Researcher: The target is a DUF3572 domain-containing protein from Hyphomicrobiales, possibly just one domain of it, and the binder is a nanobody.

Target sequence: MNSSEETAIAILGWLANEPELLGRFLALTGTDPSSLRHAAADPGFLAGVVDFLMGHEPTLLAFCAATGTRPEDVVRAHAVLSGPDNPGDF

Starting nanobody: EVQLVESGGGLVQPGGSLTLSCAASGFNLSDFNMAWYRQAPGKKRELVAYITKIGLTAYMKSVKGRFTISRDNAKNSVYLQMNSLRAEDTAVYYCAAKGPFFKDWYWGQGTLVTVSS

Computed backbone of the complex, before any changes:
């Protein structure tokens, strides 16, 4: 598992303790709460988790403050997981 | 119709600078995350720089500190300022837009940058 996938999973883990945000994310993606663990193994789903966080700066900053993650690392994970090509030394 | 048109490529000496521009039409750039990719001859296309719709940025390690991605939503454009250019920066540079959640990328046609003595 690469560092971008680890970041995405950290976001998902954080969302699991944020019921309102998690509910909005699940509604947006059409994901049933009972299938969440299975969906977390899907790289496309993980890209979506990071995209959700990136869509609202206060949410992004809250995650970063809560977990010690730098905003740049979240942006990098978004770029890598969303990109169609090999990230190289990105 | 969605279009991305790159410009500003050309021949430059090592250590020189270029500014690439990407003009978007058919959509509002402010709704999109934007990127520059590059492809050198015989190599795979690689991500160079990324800017989110809220202005946060990330860079390929070998260009960090030399390249700056920026956006001007009023002009519906994104830019790549390239400084301290090296021969290994020679490539076709592509502007790309990432659409909303789960959408594919939209691509420009590319602009050639050649760094040579």
């Amino acid at each position: 598992m690469n560092s971008s996938e680890e970041t995405a999973i950290a976001i998902l883990g954080w969302l699991a303790n944020e019921p309102e945000l998690l509910g909005r994310f699940l509604a947006l993606t059409g994901t049933d709460p009972s299938s969440l663990r299975h969906a977390a193994a899907d790289p496309g789903f993980l890209a979506g988790v990071v995209d959700f966080l990136m869509g609202h700066e206060p949410t992004l900053l809250a995650f970063c403050a809560a977990t010690g993650t730098r905003p740049e690392d979240v942006v990098r994970a978004h770029a890598v997981l969303s990109g169609p090509d090999n990230p190289g030394d990105f | 119709e969605v279009q991305l048109v790159e410009s500003g490529g050309g021949l430059v000496q090592p250590g020189g600078s270029l500014t690439l521009s990407c003009a978007a039409s058919g959509f509002n750039l402010s709704d999109f995350n934007m990127a520059w990719y590059r492809q050198a001859p015989g190599k795979k296309r690689e991500l160079v720089a990324y800017i989110t719709k809220i202005g946060l940025t990330a860079y390929m390690k070998s260009v960090k500190g030399r390249f700056t991605i920026s956006r001007d939503n009023a002009k519906n454009s994104v830019y790549l300022q390239m400084n301290s250019l090296r021969a290994e920066d020679t490539a076709v540079y592509y502007c790309a837009a990432k659409g909303p959640f789960f959408k594919d990328w939209y691509w420009g046609q590319g602009t050639l940058v050649t760094v040579s003595s």

Where do they meet?

Modeller: The site combines helical residues, including Asp51, Met54, Val75, His78 and Ala79, with the target's tail from Gly83 to Phe90. The nanobody covers it with CDR2, CDR3 and framework residues. Numbering is sequential along each chain. All structures and binding effects here are computed predictions, not laboratory measurements. Each mutant is compared with its parent, the best design so far.

Researcher: What does p.Lys53Gln do in CDR2?

Modeller: Lys53 only grazes target Gly55. The predicted effect is neutral, so the parent stays. Glutamine finds no steady partner, suggesting that this side chain contributes little.

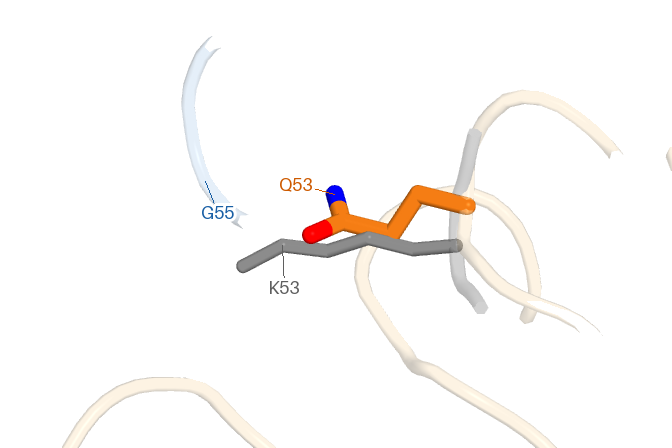
Mutation p.Lys53Gln near target Gly55, with the old side chain gray, the new one orange and target residues blue. In every panel, a dashed line is a polar contact in that particular model; the text goes by what most predictions agree on, which may be fewer bonds.

Researcher: And p.Phe102Ser in CDR3?

Modeller: Phe102 rests against target Thr29 and Gly48. Predicted affinity is about the same, and the mutation is not kept. Serine loses those contacts while binder Lys98 gains one with target Ser82, so the ring seems dispensable.

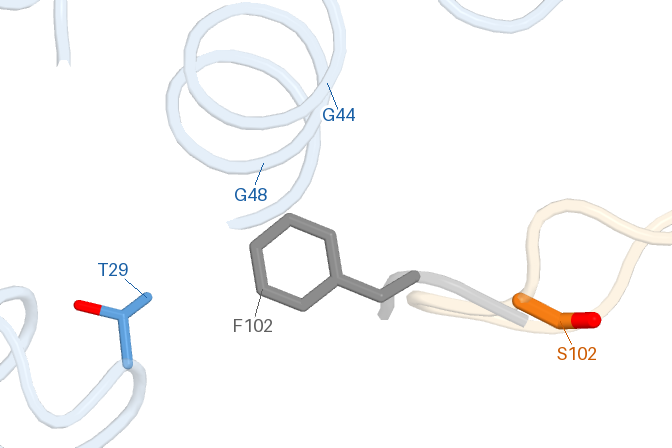
Mutation p.Phe102Ser with target Thr29, Gly44 and Gly48.

Researcher: What about p.Tyr50Thr + p.Tyr59Trp + p.Phe101Leu + p.Phe102Arg?

Modeller: In CDR2, Tyr50 lies against target Val75, His78 and Ala79, hydrogen-bonding to the histidine, and Tyr59 brushes target Arg76 and Phe90. Both phenylalanines touch target Thr29 and Gly48, with Phe101 also reaching Phe25 and Asp51. The modelled interaction gets much weaker. No reliable binding pose emerges; losing aromatic surface may matter, but no single mutation can be blamed.

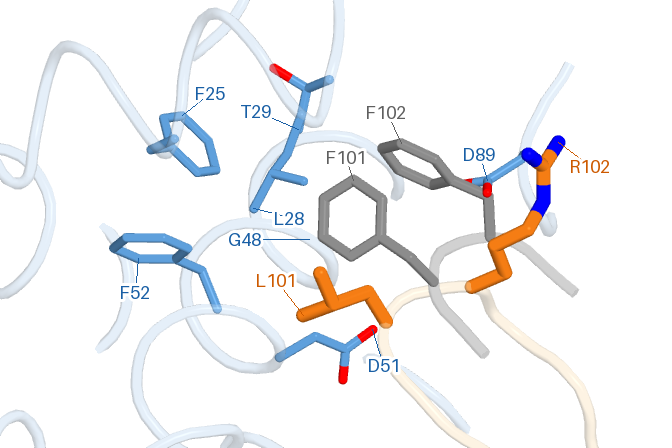
Mutations p.Phe101Leu + p.Phe102Arg with target Phe25, Thr29, Gly48 and Asp51.

Researcher: How does p.Thr52Ala fare?

Modeller: Thr52, in CDR2, touches target Met54 and Val75. The predicted effect is positive, and this mutant becomes the parent. Alanine only skims target Met54, and binder Phe102 loosens its contact with target Thr29 and Gly48. Lost contacts do not explain a gain, though a smaller residue may let its neighbours settle better.

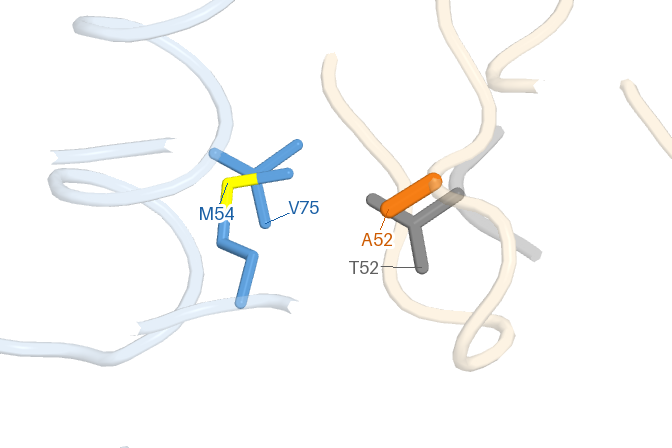
Mutation p.Thr52Ala with target Met54 and Val75.

Researcher: What happens with p.Ala58Met + p.Phe102Ser?

Modeller: Ala58, in CDR2, sits against target Arg76 and Phe90, while Phe102 now just brushes target Thr29, Gly44 and Phe45. The pair is expected to reduce affinity sharply. The binder cannot be placed with confidence. Since the serine is neutral in the starting design, crowding by methionine is the likelier cause, although it is not tested alone.

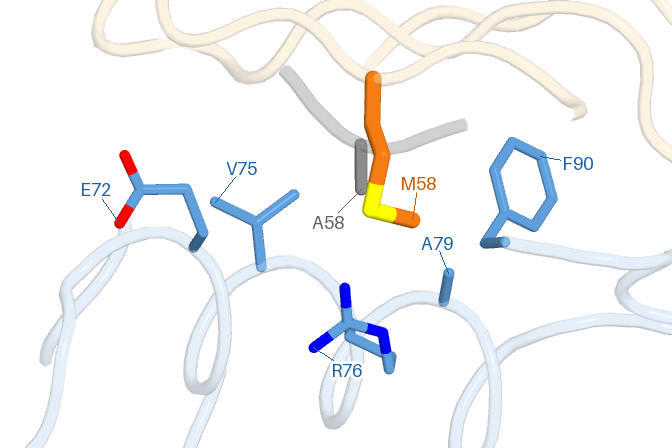
Mutation p.Ala58Met with target Val75, Arg76, Ala79 and Phe90.

Researcher: And p.Tyr50His + p.Leu56Asn + p.Ala58Pro + p.Phe101Val?

Modeller: Tyr50 and Ala58 face the target's last helix, where CDR2's Leu56 also touches Val75. Phe101 contacts target Leu28, Thr29, Gly48 and Phe52, and its backbone hydrogen-bonds to Asp51. The predicted effect is negative. His50 lacks the bond to target His78, and Val101 touches only target Asp51. Those losses may outweigh new contacts, including Asn56 with target Glu72 and Pro58 with target Val75.

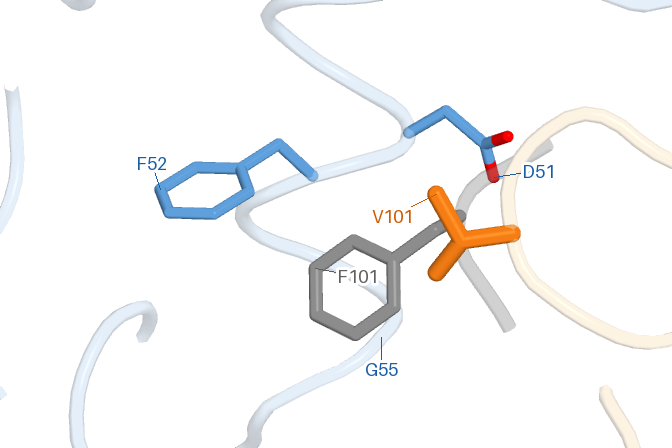
Mutation p.Phe101Val with target Asp51, Phe52 and Gly55, the old binder overlaid on the new pose.

Researcher: What comes of p.Lys53Arg + p.Ala58Asp + p.Pro100Leu + p.Phe102Val?

Modeller: Of these, only Ala58 has firm contacts, with target Arg76 and Phe90; CDR3's Pro100 grazes target Asp51. The modelled interaction gets weaker. Asp58 forms a salt bridge with target Arg76 and Leu100 meets target Asp51, but binder Tyr59 loses its backbone hydrogen bond to that arginine. Perhaps the salt bridge does not repay the cost of partly burying a charge.

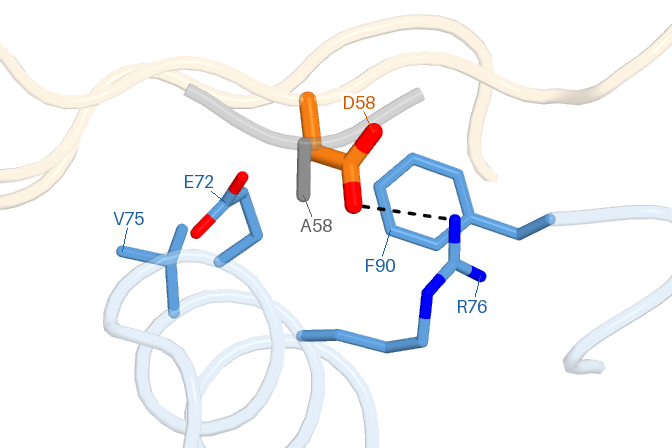
Mutation p.Ala58Asp with target Glu72, Val75, Arg76 and Phe90.

Researcher: How about p.Tyr50Phe + p.Phe101Ile?

Modeller: Tyr50 bonds to target His78, and Phe101 spans target Leu28, Thr29, Gly48 and Phe52. The predicted effect is strongly negative. Phe50 touches target Met54, Val75 and His78 but has no hydroxyl for the bond, and Ile101 reaches only target Asp51 and Phe52. Binder Tyr59 also loses its backbone bond. Either mutation could be responsible.

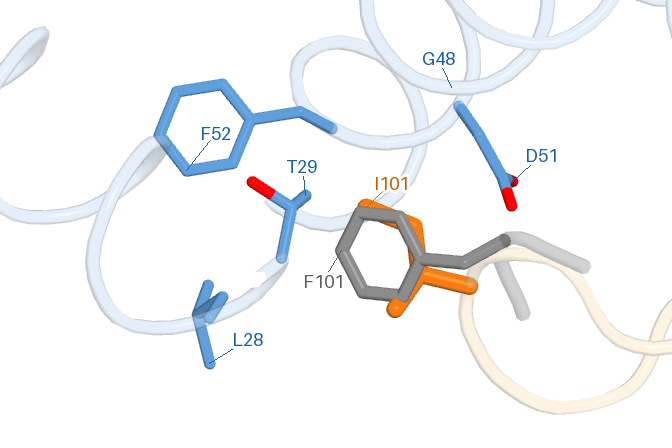
Mutation p.Phe101Ile with target Leu28, Thr29, Gly48, Asp51 and Phe52.

Researcher: And p.Tyr50Gln + p.Pro100Lys?

Modeller: Besides its hydrogen bond, Tyr50 covers target Val75 and Ala79, while Pro100 scarcely meets target Asp51. This mutant is expected to reduce affinity. Gln50 keeps the bond to target His78 but loses Val75, and Lys100 forms no salt bridge. The hydrogen bond without the ring may be insufficient.

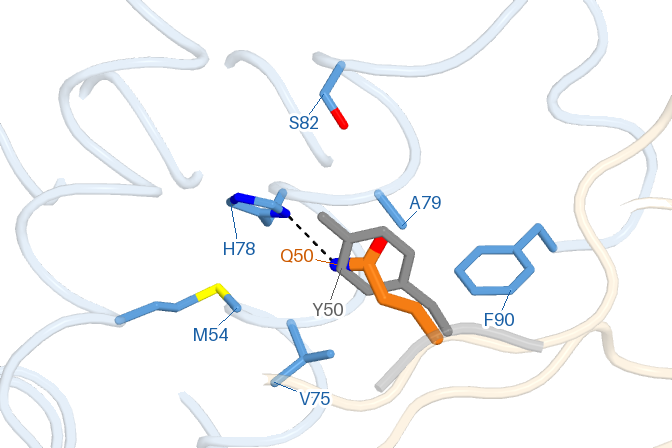
Mutation p.Tyr50Gln with target Val75, His78 and Ala79.

Researcher: What about p.Ile54Met + p.Lys98Arg + p.Gly99Ala + p.Pro100Asn?

Modeller: Ile54, in CDR2, touches target Met54. In CDR3, Lys98 and Pro100 graze target Ser82 and Asp51 respectively, and Gly99 has no steady partner. The modelled interaction gets stronger, and all four mutations pass into the new parent. Binder Met54 reaches target Met54 and Glu57, and Arg98 hydrogen-bonds to the backbone of target Ser82. Ala99 and Asn100 add little directly, and Phe101 loses some contacts. Longer reach at 54 and 98 may help, but neither is isolated.

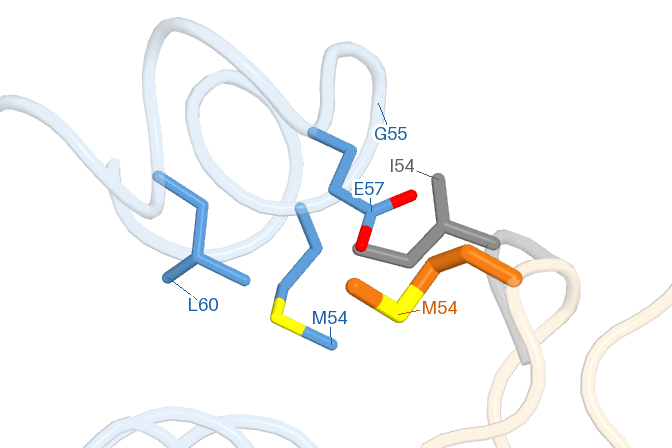
Mutation p.Ile54Met with target Met54, Gly55, Glu57 and Leu60.

Researcher: What does p.Tyr50Leu do?

Modeller: Tyr50 lies across target Val75, His78 and Ala79, with its hydrogen bond intact. Leucine is expected to reduce affinity greatly. There is no trustworthy pose to inspect, but hydrophobicity alone apparently cannot replace a flat ring with a polar tip.

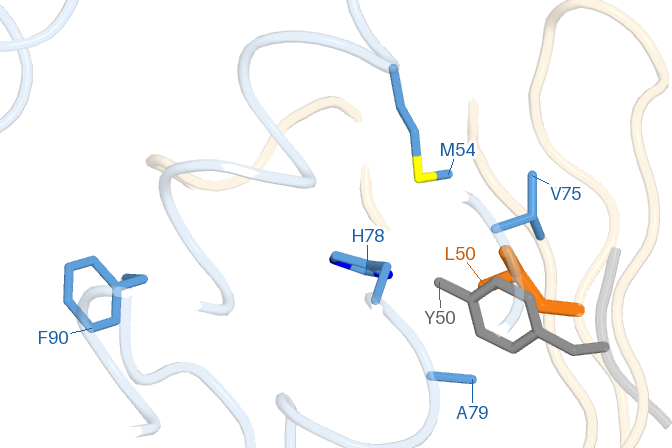
Mutation p.Tyr50Leu with target Val75, His78 and Ala79.

Researcher: And p.Phe101Gln?

Modeller: In this parent, Phe101 touches target Gly48 and Asp51. The predicted effect is negative. Glutamine keeps both contacts and adds a hydrogen bond to that glycine's backbone, so the contacts do not explain the decline. A polar amide may simply cost more to remove from water than a phenyl ring.

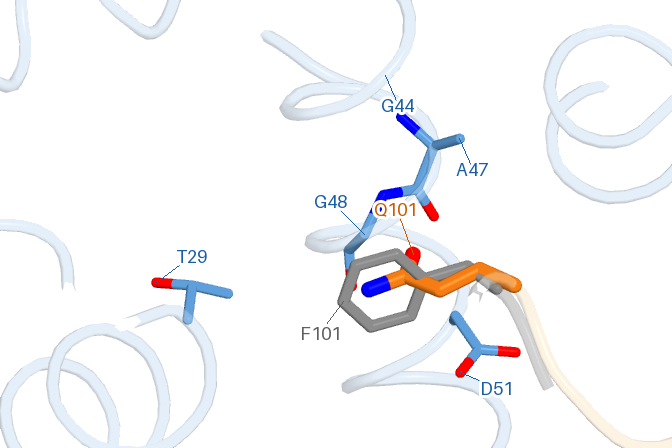
Mutation p.Phe101Gln with target Thr29, Gly48 and Asp51.

Researcher: How does p.Leu56Trp fare?

Modeller: Leu56 leans on target Val75. With tryptophan, the modelled interaction gets far weaker. The pose is uncertain, so it is only an inference that the indole is too bulky for this spot.

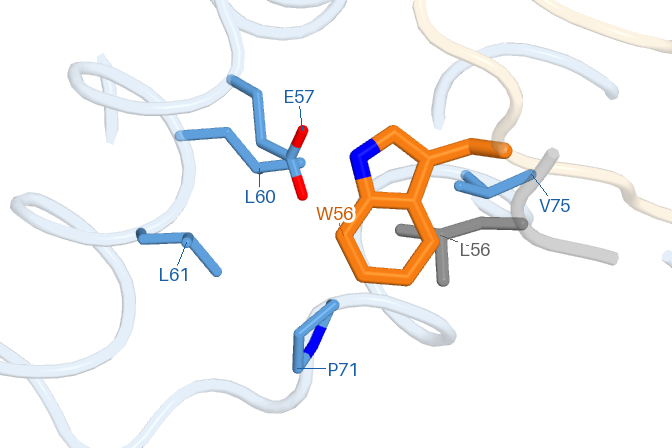
Mutation p.Leu56Trp with target Glu57, Leu60, Pro71 and Val75.

Researcher: What happens with p.Asn28Ser + p.Phe102Ser?

Modeller: Asn28, in CDR1, has no steady target contact, and Phe102 here touches target Leu28. The pair is expected to enhance affinity greatly, and this mutant becomes the parent. Neither serine holds the target. However, Arg98 trades its hydrogen bond to target Ser82 for a salt bridge with target Asp51, while still touching Ser82, and Asn100 settles against the same aspartate. CDR3 may be rearranging favorably, but p.Phe102Ser alone is neutral in the starting design, so the gain may depend on Ser28 or on the mutations already carried.

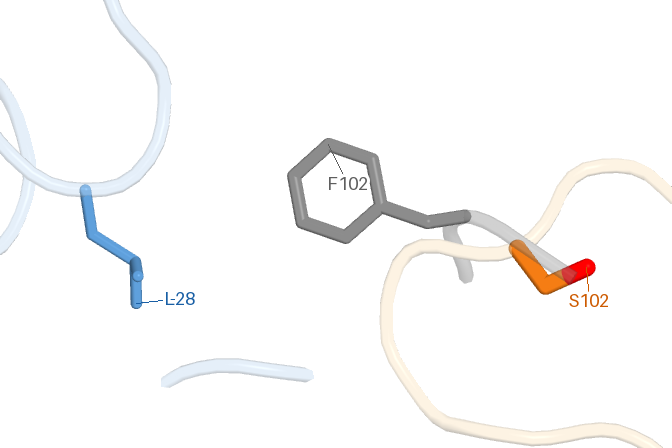
Mutation p.Phe102Ser with target Leu28.

Researcher: And p.Ala52Thr + p.Met54Ile + p.Ala99Glu + p.Asn100Ser?

Modeller: Ala52 skims target Met54, and binder Met54 reaches target Met54, Glu57 and Leu60. Ala99 has no steady partner, while Asn100 touches target Asp51 and hydrogen-bonds to His78. The modelled interaction gets weaker. Thr52 regains target Met54 and Val75, and Glu99 finds nothing. Ile54 loses target Leu60 and Ser100 lacks the hydrogen bond, so shorter reach may be the cost.

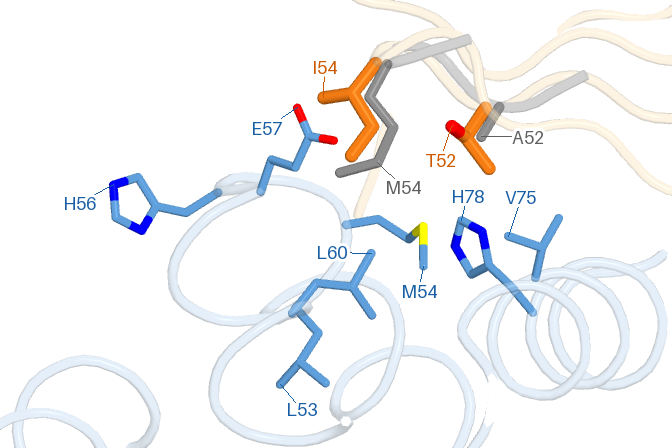
Mutations p.Ala52Thr + p.Met54Ile with target Met54, Glu57, Leu60 and Val75.

Researcher: What about p.Ala52Pro + p.Met54Ile + p.Ala99Pro + p.Asn100Leu?

Modeller: The same residues are replaced, with binder Met54 and Asn100 supplying most of their contacts. Here the predicted effect is negative. Pro52 meets target Met54 and Val75, but Ile54 keeps only target Met54. Leu100 touches target Asp51 and Met54 without bonding to His78. These losses may explain it, though the prolines could also distort their loops.

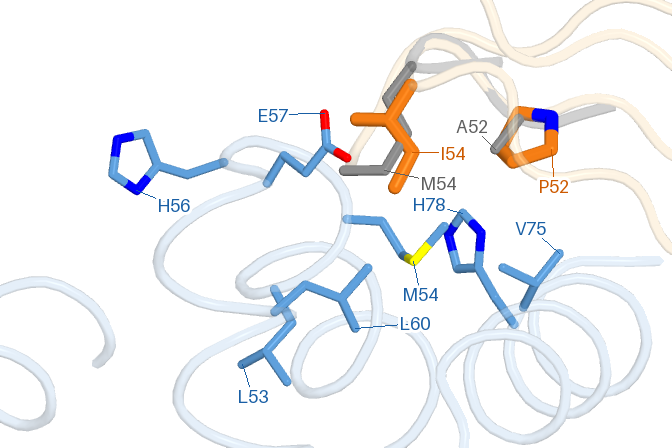
Mutations p.Ala52Pro + p.Met54Ile with target Met54, Glu57, Leu60 and Val75.

Researcher: What does p.Tyr50Gln do alone?

Modeller: Tyr50 still covers target Val75, His78 and Ala79 and bonds to the histidine. The modelled interaction gets much weaker. No dependable pose is found, but the outcome suggests that a polar group cannot stand in for the whole tyrosine.

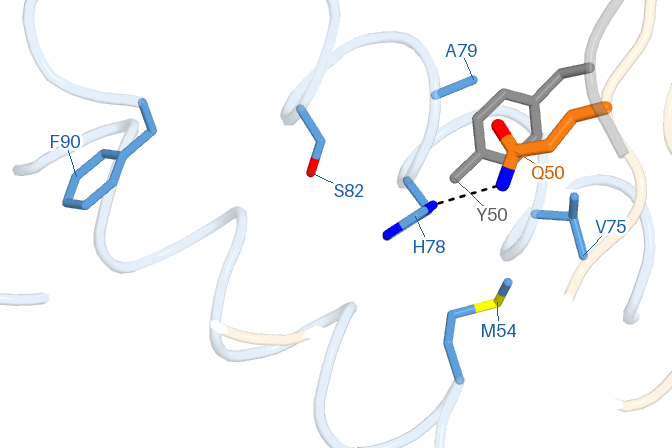
Mutation p.Tyr50Gln with target Met54, Val75, His78 and Ala79.

Researcher: And p.Arg98Leu + p.Asn100Thr?

Modeller: Arg98 pairs with target Asp51 and touches Ser82; Asn100 engages target Asp51 and His78. The mutations are expected to reduce affinity. Both replacements make only glancing contact, and CDR2 loses some contacts too. Removing the salt bridge and hydrogen bond together is the likely reason.

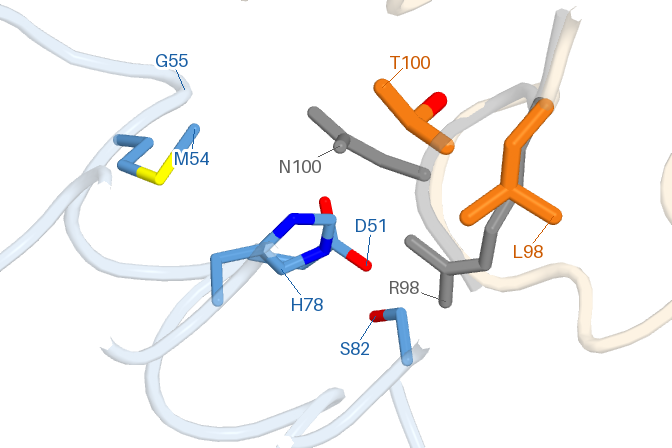
Mutations p.Arg98Leu + p.Asn100Thr with target Asp51, His78 and Ser82.

Researcher: Which design is best overall?

Modeller: The one carrying p.Asn28Ser + p.Thr52Ala + p.Ile54Met + p.Lys98Arg + p.Gly99Ala + p.Pro100Asn + p.Phe102Ser. Its modelled interaction is far stronger than the starting design's, and its interface is predicted with confidence.

Final nanobody: EVQLVESGGGLVQPGGSLTLSCAASGFSLSDFNMAWYRQAPGKKRELVAYIAKMGLTAYMKSVKGRFTISRDNAKNSVYLQMNSLRAEDTAVYYCAARANFSKDWYWGQGTLVTVSS

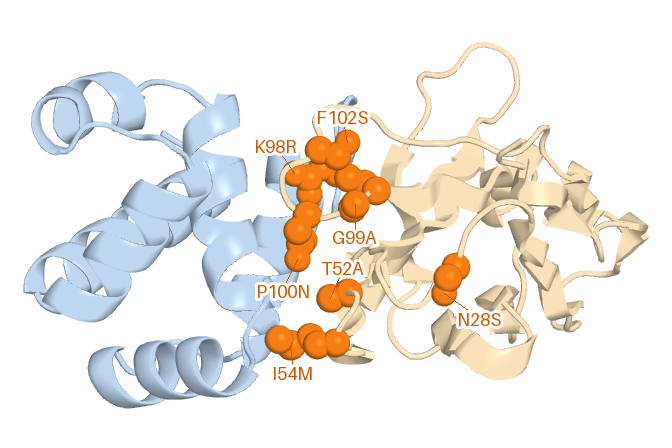
The final complex, with the target pale blue, the binder pale orange and side chains that differ from the start as orange spheres.

Researcher: So what does this target want from a binder?

Modeller: The predictions most clearly favor tyrosine at binder position 50, offering a ring for target Val75 and Ala79 and a hydroxyl for His78. They also favor Phe101 against the target patch around Gly48 and Phe52. Every mutant replacing either fares worse. Alanine is preferred to threonine at 52, and leucine to tryptophan at 56.

Combined mutations suggest, less certainly, a small Ala58, a long, flexible Met54, and Arg98 and Asn100 as polar partners for target Asp51 and His78. Position 102 needs no ring. The target's tail is held by binder Leu47, Met60, Lys61, Trp105 and Trp107, whose alternatives are untested. The predictions argue against added bulk at 56 or 58, and against trading the aromatic rings at 50 and 101 for hydrogen bonds alone.